# Substitutions in a minibinder against an ASCH/PUA domain

The target is an ASCH/PUA domain-containing protein from Bacillales.

Target sequence: MSNQKHELKILPEYFQAVWDRTKTFEIRKNDRSFSVGDTLVLKEWTASEGYTGSAIVLNVTYLFDDLAFLKEGYVILGLSDYISREGLGDEN

Starting binder: MSKEKVKKAWKELIKLAKELKKKGEPITYEIIMDVLKKYGISKNELFSMILYWLKNGPLFAESGDKEAQKEIFKLAVDLQAEYQD

Predicted structure:
Amino acid sequence: MSNQKHELKILPEYFQAVWDRTKTFEIRKNDRSFSVGDTLVLKEWTASEGYTGSAIVLNVTYLFDDLAFLKEGYVILGLSDYISREGLGDEN
Amino acid sequence: MSKEKVKKAWKELIKLAKELKKKGEPITYEIIMDVLKKYGISKNELFSMILYWLKNGPLFAESGDKEAQKEIFKLAVDLQAEYQD
Repeated sequence: MSNQKHELKILPEYFQAVWDRTKTFEIRKNDRSFSVGDTLVLKEWTASEGYTGSAIVLNVTYLFDDLAFLKEGYVILGLSDYISREGLGDEN
Repeated sequence: MSKEKVKKAWKELIKLAKELKKKGEPITYEIIMDVLKKYGISKNELFSMILYWLKNGPLFAESGDKEAQKEIFKLAVDLQAEYQD
């Protein structure tokens, strides 16, 4: 079973949605050989200011890469509940 | 997440896709966005629920709705990929 760690940039809107559990997936170019069981570190990032310092750590629960539905080279990563979260929303 | 609103939106999208198919017309991004606005839900909420169903069994399981569900899912994917690429 793979257990690679992947650090990914994520825009604030999507970061907040994952933080709030309204978004349980990521669609990404599969340029890193993602596998079920891998760890994702979603790092909040903006083009104007770079990394904000906030992050969410979680696991990949499934992969979906059917070309009938996705552009070539893309994968949908199912997200577990977070293992840890750090940032302004962490006060809850 | 408002699962009740997402379920209603999903059912409405399926109904619309089937009605359009009878006319020889595809469901469109504009129609999906209009339905999402009507129910006050986000693309993320809709797509998360679709993926939940895909993982846990019912999506694409009912033969009568399968083509409509696939068409909507394909457009929902395109909406996400367009904004993240």

All structures and binding effects here come from computation rather than measurement.

## E45A and D78N

Q: The binder's E45, in helix 3, grazes target T22, while its D78, in helix 4, has no steady contact. What happens to binding if we go with E45A and D78N?

A: Predicted binding gets much weaker, and the mutant has no reliable pose. Two negative charges disappear together, but the sparse contacts don't explain the loss.

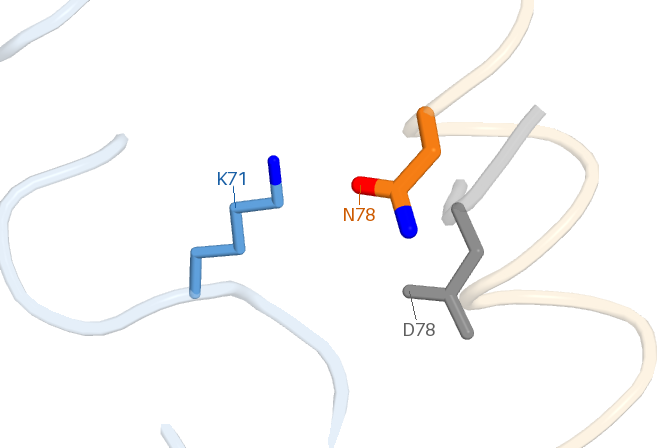
D78N near target K71, with the old side chain gray, the new one orange and target residues blue. In every panel, a dashed line is a polar contact in that particular model; the description keeps to bonds found in a majority of the models.

## F73S

Q: Binder F73, in helix 4, rests against target F64 and F69. How would F73S change engagement with the target?

A: It is predicted to weaken engagement greatly, leaving no dependable pose. Small, polar serine probably cannot fill the space a phenyl ring occupies between two aromatic neighbours.

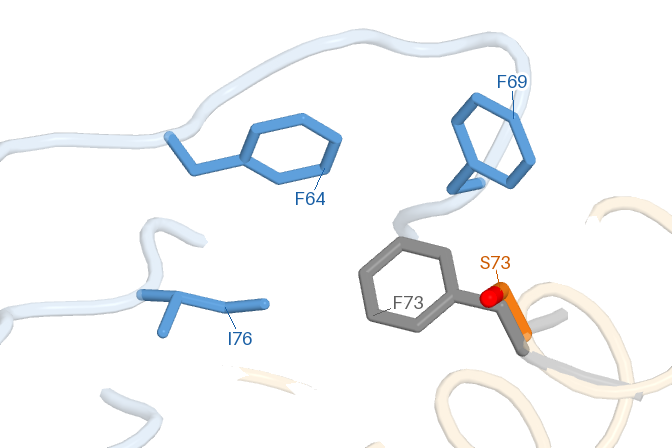
F73S, overlaid on the earlier pose, with target F64, F69 and I76.

## A81V

Q: A81, in the binder's C-terminal loop, brushes target I27. Is the interaction likely to be reinforced by A81V?

A: No, it is likely undermined, and the modelled placement becomes uncertain. Valine offers more hydrophobic surface, but its branching may restrict the loop.

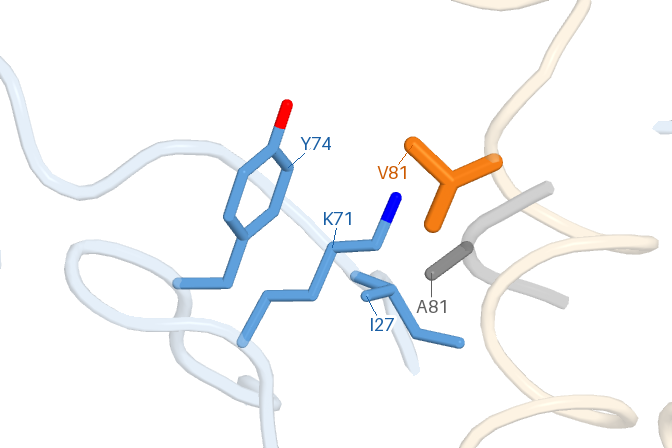
A81V with target I27, K71 and Y74.

## Y83R

Q: In the same loop, binder Y83 only skims target Y14. Is Y83R a good idea or a bad idea for binding?

A: A bad idea by this prediction: binding drops, with no clear pose. Trading an aromatic ring for a flexible cation may matter, though so faint a contact explains little.

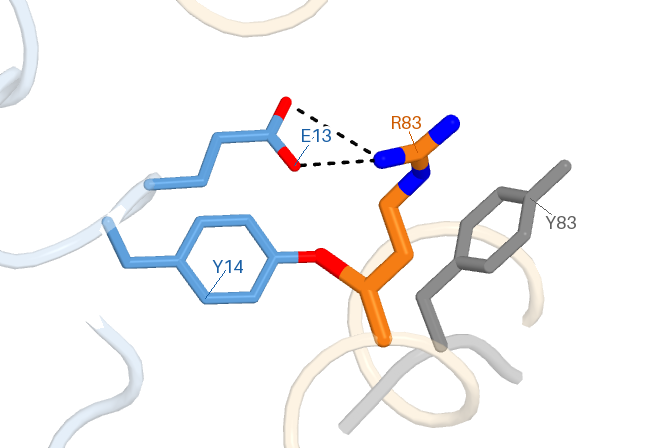
Y83R with target E13 and Y14.

## F47Y

Q: From helix 3, binder F47 lies on the target's strand residues F25, I27 and I76. What happens if we choose F47Y?

A: Predicted binding gets weaker, and the pose is unresolved. Tyrosine adds only a hydroxyl, but burying one against a hydrophobic patch is costly without a hydrogen-bond partner, which may be the trouble here.

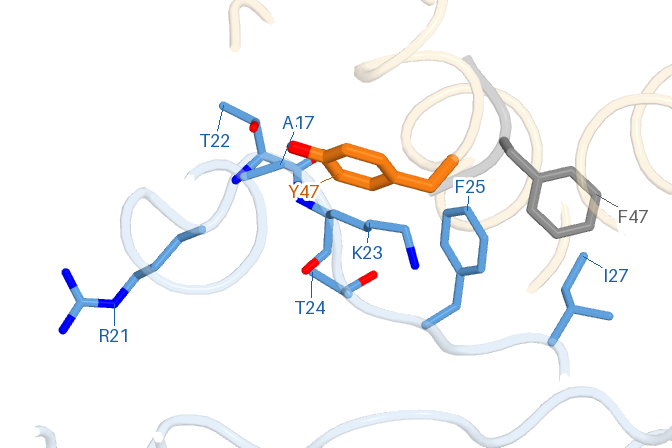
F47Y, overlaid on the earlier pose, with target residues including T24, F25 and I27.

## Y29Q and N44E

Q: Binder Y29, in helix 2, makes no lasting target contact, and N44, in helix 3, leans on target K23. How would Y29Q with N44E change engagement?

A: The pair strengthens predicted engagement and becomes the running best. Q29 stays out of contact, while E44 touches target Y14 and K23. Elsewhere, binder E82 now forms a salt bridge with target K23 and meets I27, although it sits near the like-charged E26. Binder F47 loses contact with target I27, as binder V77 largely does with L70. Extra negative charge near the target's lysine may help, but neither substitution is tested alone.

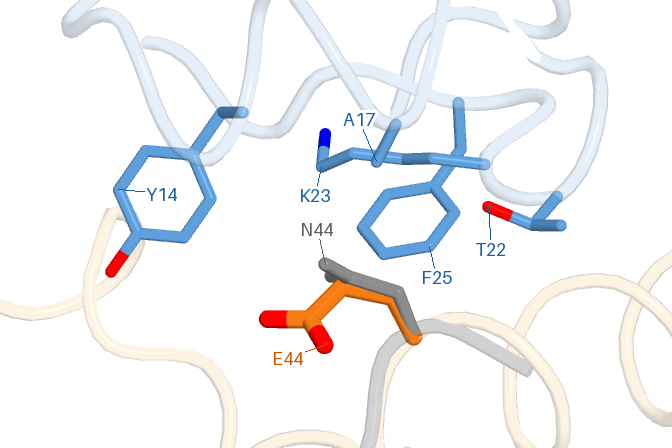
N44E with target Y14, A17, T22, K23 and F25.

## K74E and E82R

Q: In the running best, binder K74 in helix 4 rests on target F69. Binder E82, in the loop, pairs with target K23, lies against I27 and hydrogen-bonds to its backbone, close to E26. Are K74E and E82R likely to reinforce the interaction?

A: No, it is likely to be severely undermined, with no trustworthy pose. Arginine might suit the target's E26, but it would repel K23. With two charges reversed at once, the blame cannot be divided.

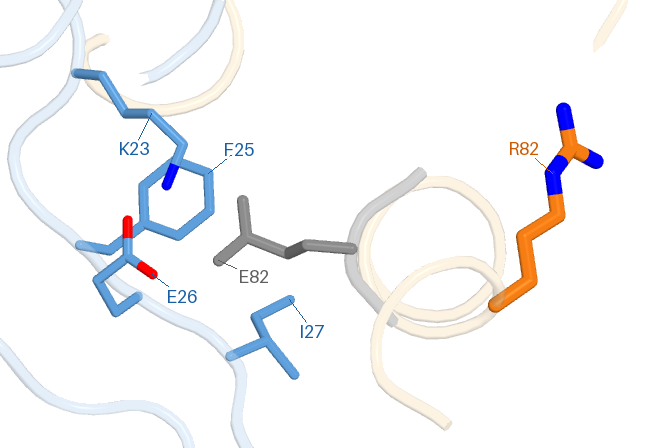
E82R, overlaid on the earlier pose, with target K23, F25, E26 and I27.

## E82L

Q: Now take binder E82 alone, with its links to target K23 and I27. E82L: good idea or bad idea?

A: Bad, in the model: binding drops sharply and the pose is no longer credible. Leucine removes any repulsion from target E26, but its side chain forms neither salt bridges nor hydrogen bonds. The polar contacts appear to be worth more than that relief.

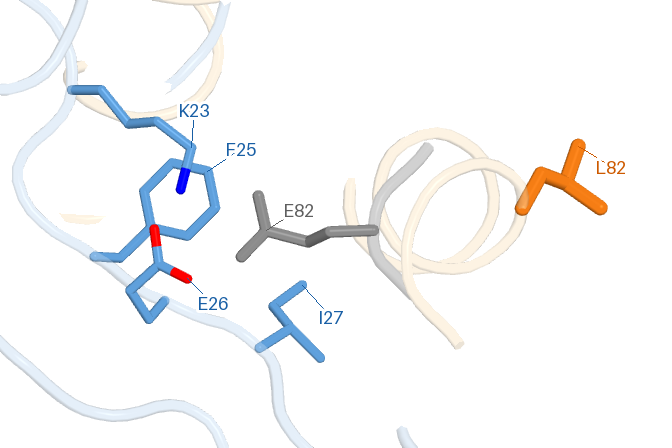
E82L, overlaid on the earlier pose, with target K23, F25, E26 and I27.

## V77N

Q: Binder V77, in helix 4, just reaches the target's loop residues F69 and L70. What happens to binding with V77N?

A: It is predicted to get far weaker, without a settled pose. Even a lightly touching residue can face a hydrophobic surface, where asparagine's amide would probably shed water and get little back.

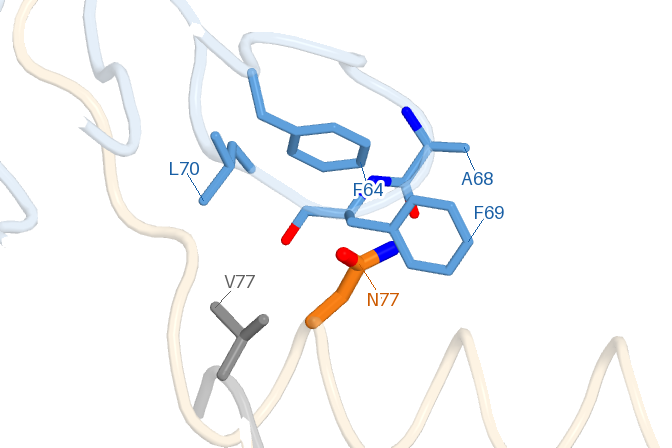
V77N, overlaid on the earlier pose, with target F64, A68, F69 and L70.

## E82Y

Q: Return to binder E82, which sits between target K23 and E26 and against I27. How would E82Y alter engagement?

A: It greatly weakens predicted engagement, and no firm pose emerges. Tyrosine can hydrogen-bond, but it is bulky and uncharged. Together with leucine's result, this suggests the site needs the carboxylate.

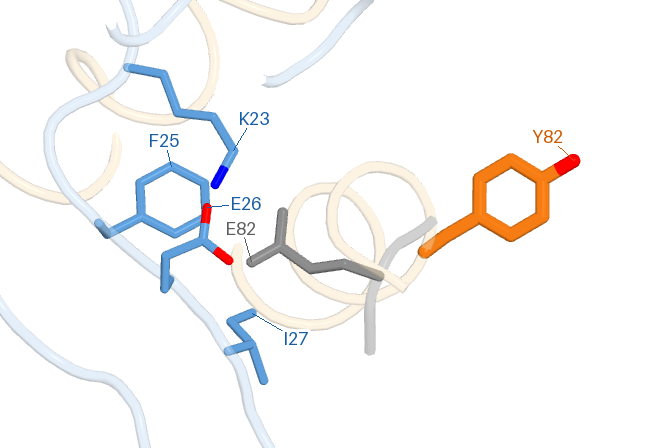
E82Y, overlaid on the earlier pose, with target K23, F25, E26 and I27.

## K70P and Q80G

Q: Binder K70, in helix 4, touches target F69, and binder Q80, in the loop, lies over target F25 and I27. Is the interaction likely to be reinforced by K70P and Q80G?

A: No, it is likely undermined badly, and the binder's position is left in doubt. Proline can disrupt a helix, while glycine removes a side chain and loosens a loop. Either could be responsible.

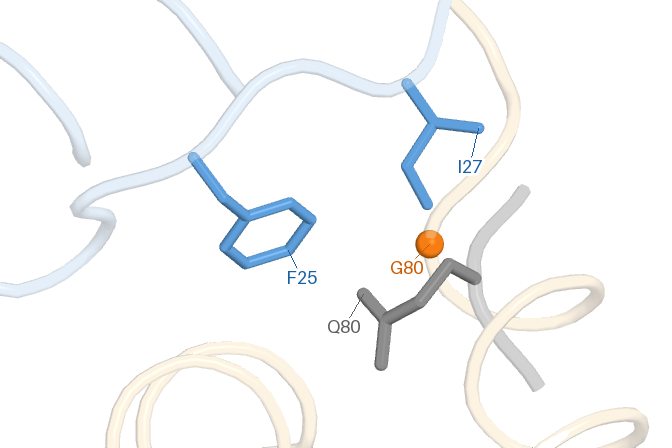
Q80G with target F25 and I27.

## V77I

Q: Binder V77 still makes only glancing contact with target F69 and L70. Is V77I a good idea or a bad one?

A: A good one: predicted affinity rises, and this mutant becomes the running best. I77 nestles against target F69, L70 and I76. One extra carbon seems to close a gap while keeping the site nonpolar, which also fits the loss with asparagine.

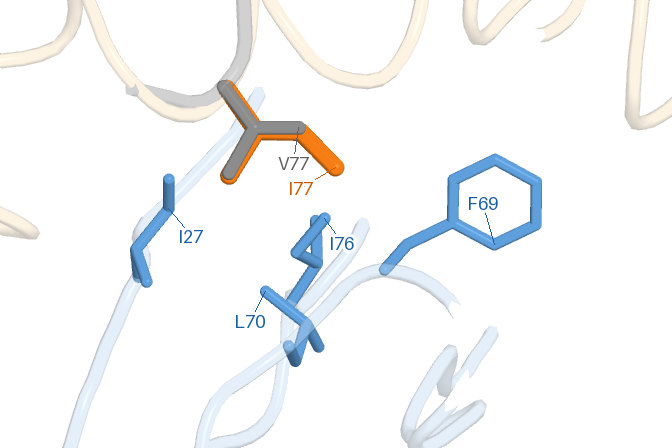
V77I with target I27, F69, L70 and I76.

## Q80W and E82W

Q: Binder Q80 covers target F25 and I27. Binder E82 retains its salt bridge to K23 and its hydrogen bond to I27, and rests against E26 and I27. What happens if we go with Q80W and E82W?

A: Modelled binding gets much weaker, with no convincing pose. Two indole rings may crowd the loop. Losing E82 has been costly by itself, however, so we learn little about tryptophan at position 80.

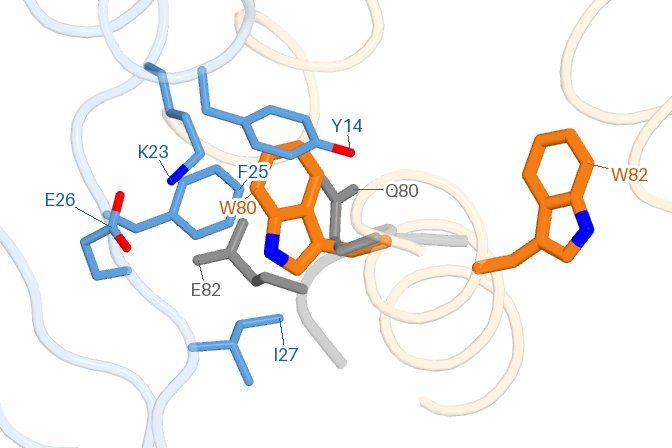
Q80W and E82W with target Y14, K23, F25, E26 and I27.

## Q80H

Q: Consider binder Q80 by itself, against target F25 and I27. How would Q80H change engagement?

A: It weakens predicted engagement. H80 touches the same two residues, yet binder E82 loses its hydrogen bond to the backbone of target I27, and binder E44 loses a contact with F25. The stiffer ring may nudge its neighbours out of place.

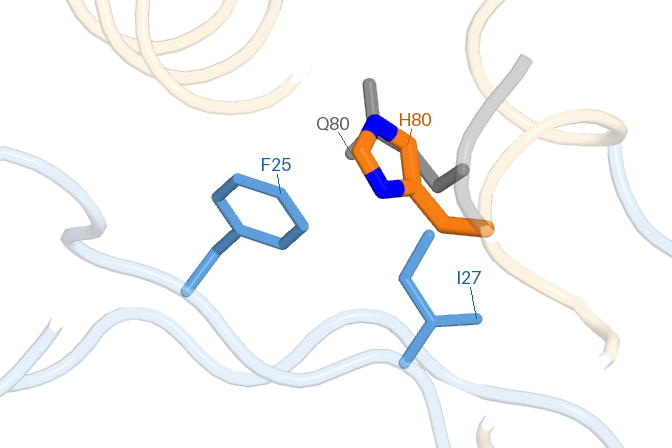
Q80H with target F25 and I27.

## A81I

Q: In the running best, binder A81 sits against target Y14. Is A81I likely to reinforce the interaction?

A: No, it is likely undermined. I81 contacts target I27 instead, and binder F47 regains I27 too. But binder E82 loses both its packing and its hydrogen bond there, and binder Y83 loses contact with target L70. As with valine, a larger branched side chain seems to disturb the loop.

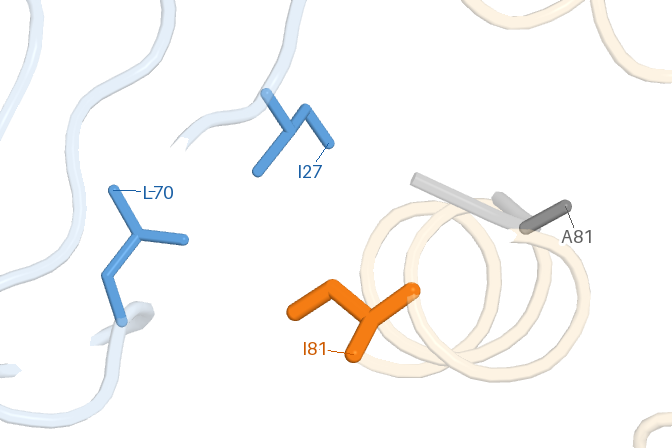
A81I with target I27 and L70, the old binder overlaid on the new pose.

## L51I

Q: Binder L51, in helix 3, lies against target F25 and I76. L51I: good idea or bad idea for binding?

A: Good idea; computed affinity rises, and the mutant becomes the running best. I51 contacts target Y62 and I76. Binder F47 picks up target I27, binder L54 picks up Y62 and binder K55 reaches T61, while binder S48 loses some packing against T24. Isoleucine is the same size as leucine, so its different branching probably lets the helix settle better on the target's strands.

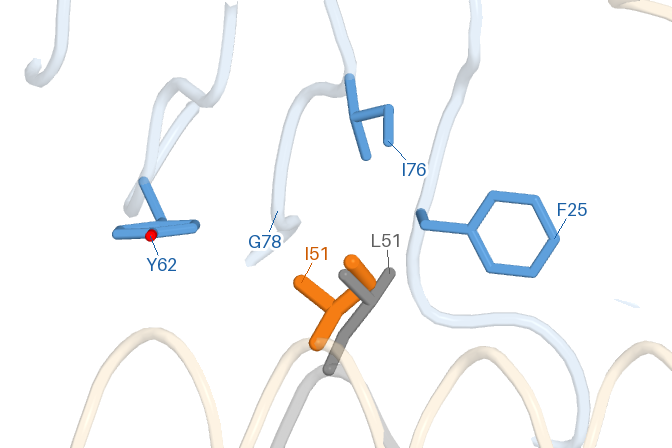
L51I with target F25, Y62, I76 and G78.

## What this target wants from a binder

The best design overall carries Y29Q, N44E, L51I and V77I. It has a well-defined modelled interface and is predicted to bind far better than the starting design.

Final binder: MSKEKVKKAWKELIKLAKELKKKGEPITQEIIMDVLKKYGISKEELFSMIIYWLKNGPLFAESGDKEAQKEIFKLAIDLQAEYQD

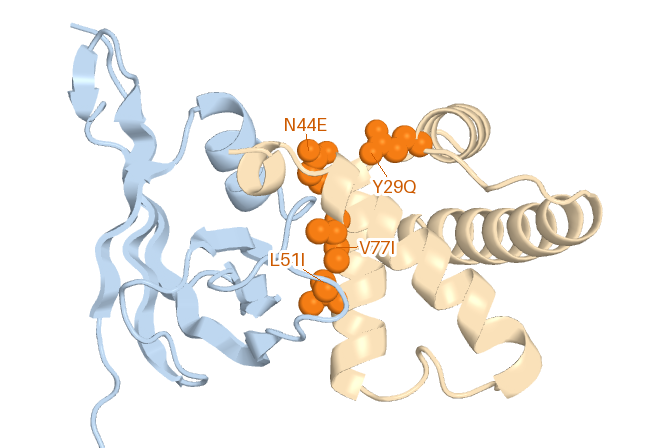
The final complex, with the target pale blue, the binder pale orange and the changed side chains as orange spheres.

The predictions favor a closely fitted hydrophobic core. Helix 3 sets F47, I51 and L54 against the target's F25, I27, Y62, F64 and I76. Helix 4 sets F73 and I77 against the target's F64, F69, L70 and I76. Phenylalanine is preferred to the alternatives tried at binder positions 47 and 73, and isoleucine at 51 and 77.

At the edge, they favor glutamate at binder position 82, which pairs with target K23 and hydrogen-bonds to the backbone of I27 despite the nearby E26. Binder E44 also lies by K23, though its benefit is not separated from that of Y29Q. Binder S48 hydrogen-bonds to target T24, but is never varied.

In the binder's C-terminal loop, they favor glutamine at 80, a small alanine at 81 and tyrosine at 83, which finally rests on target I27, L70, K71 and Y74.

The predictions argue against added polar groups at binder positions 47, 73 and 77, against removing the negative charge at 82, and against loop substitutions that make their own contact at the expense of their neighbours' contacts.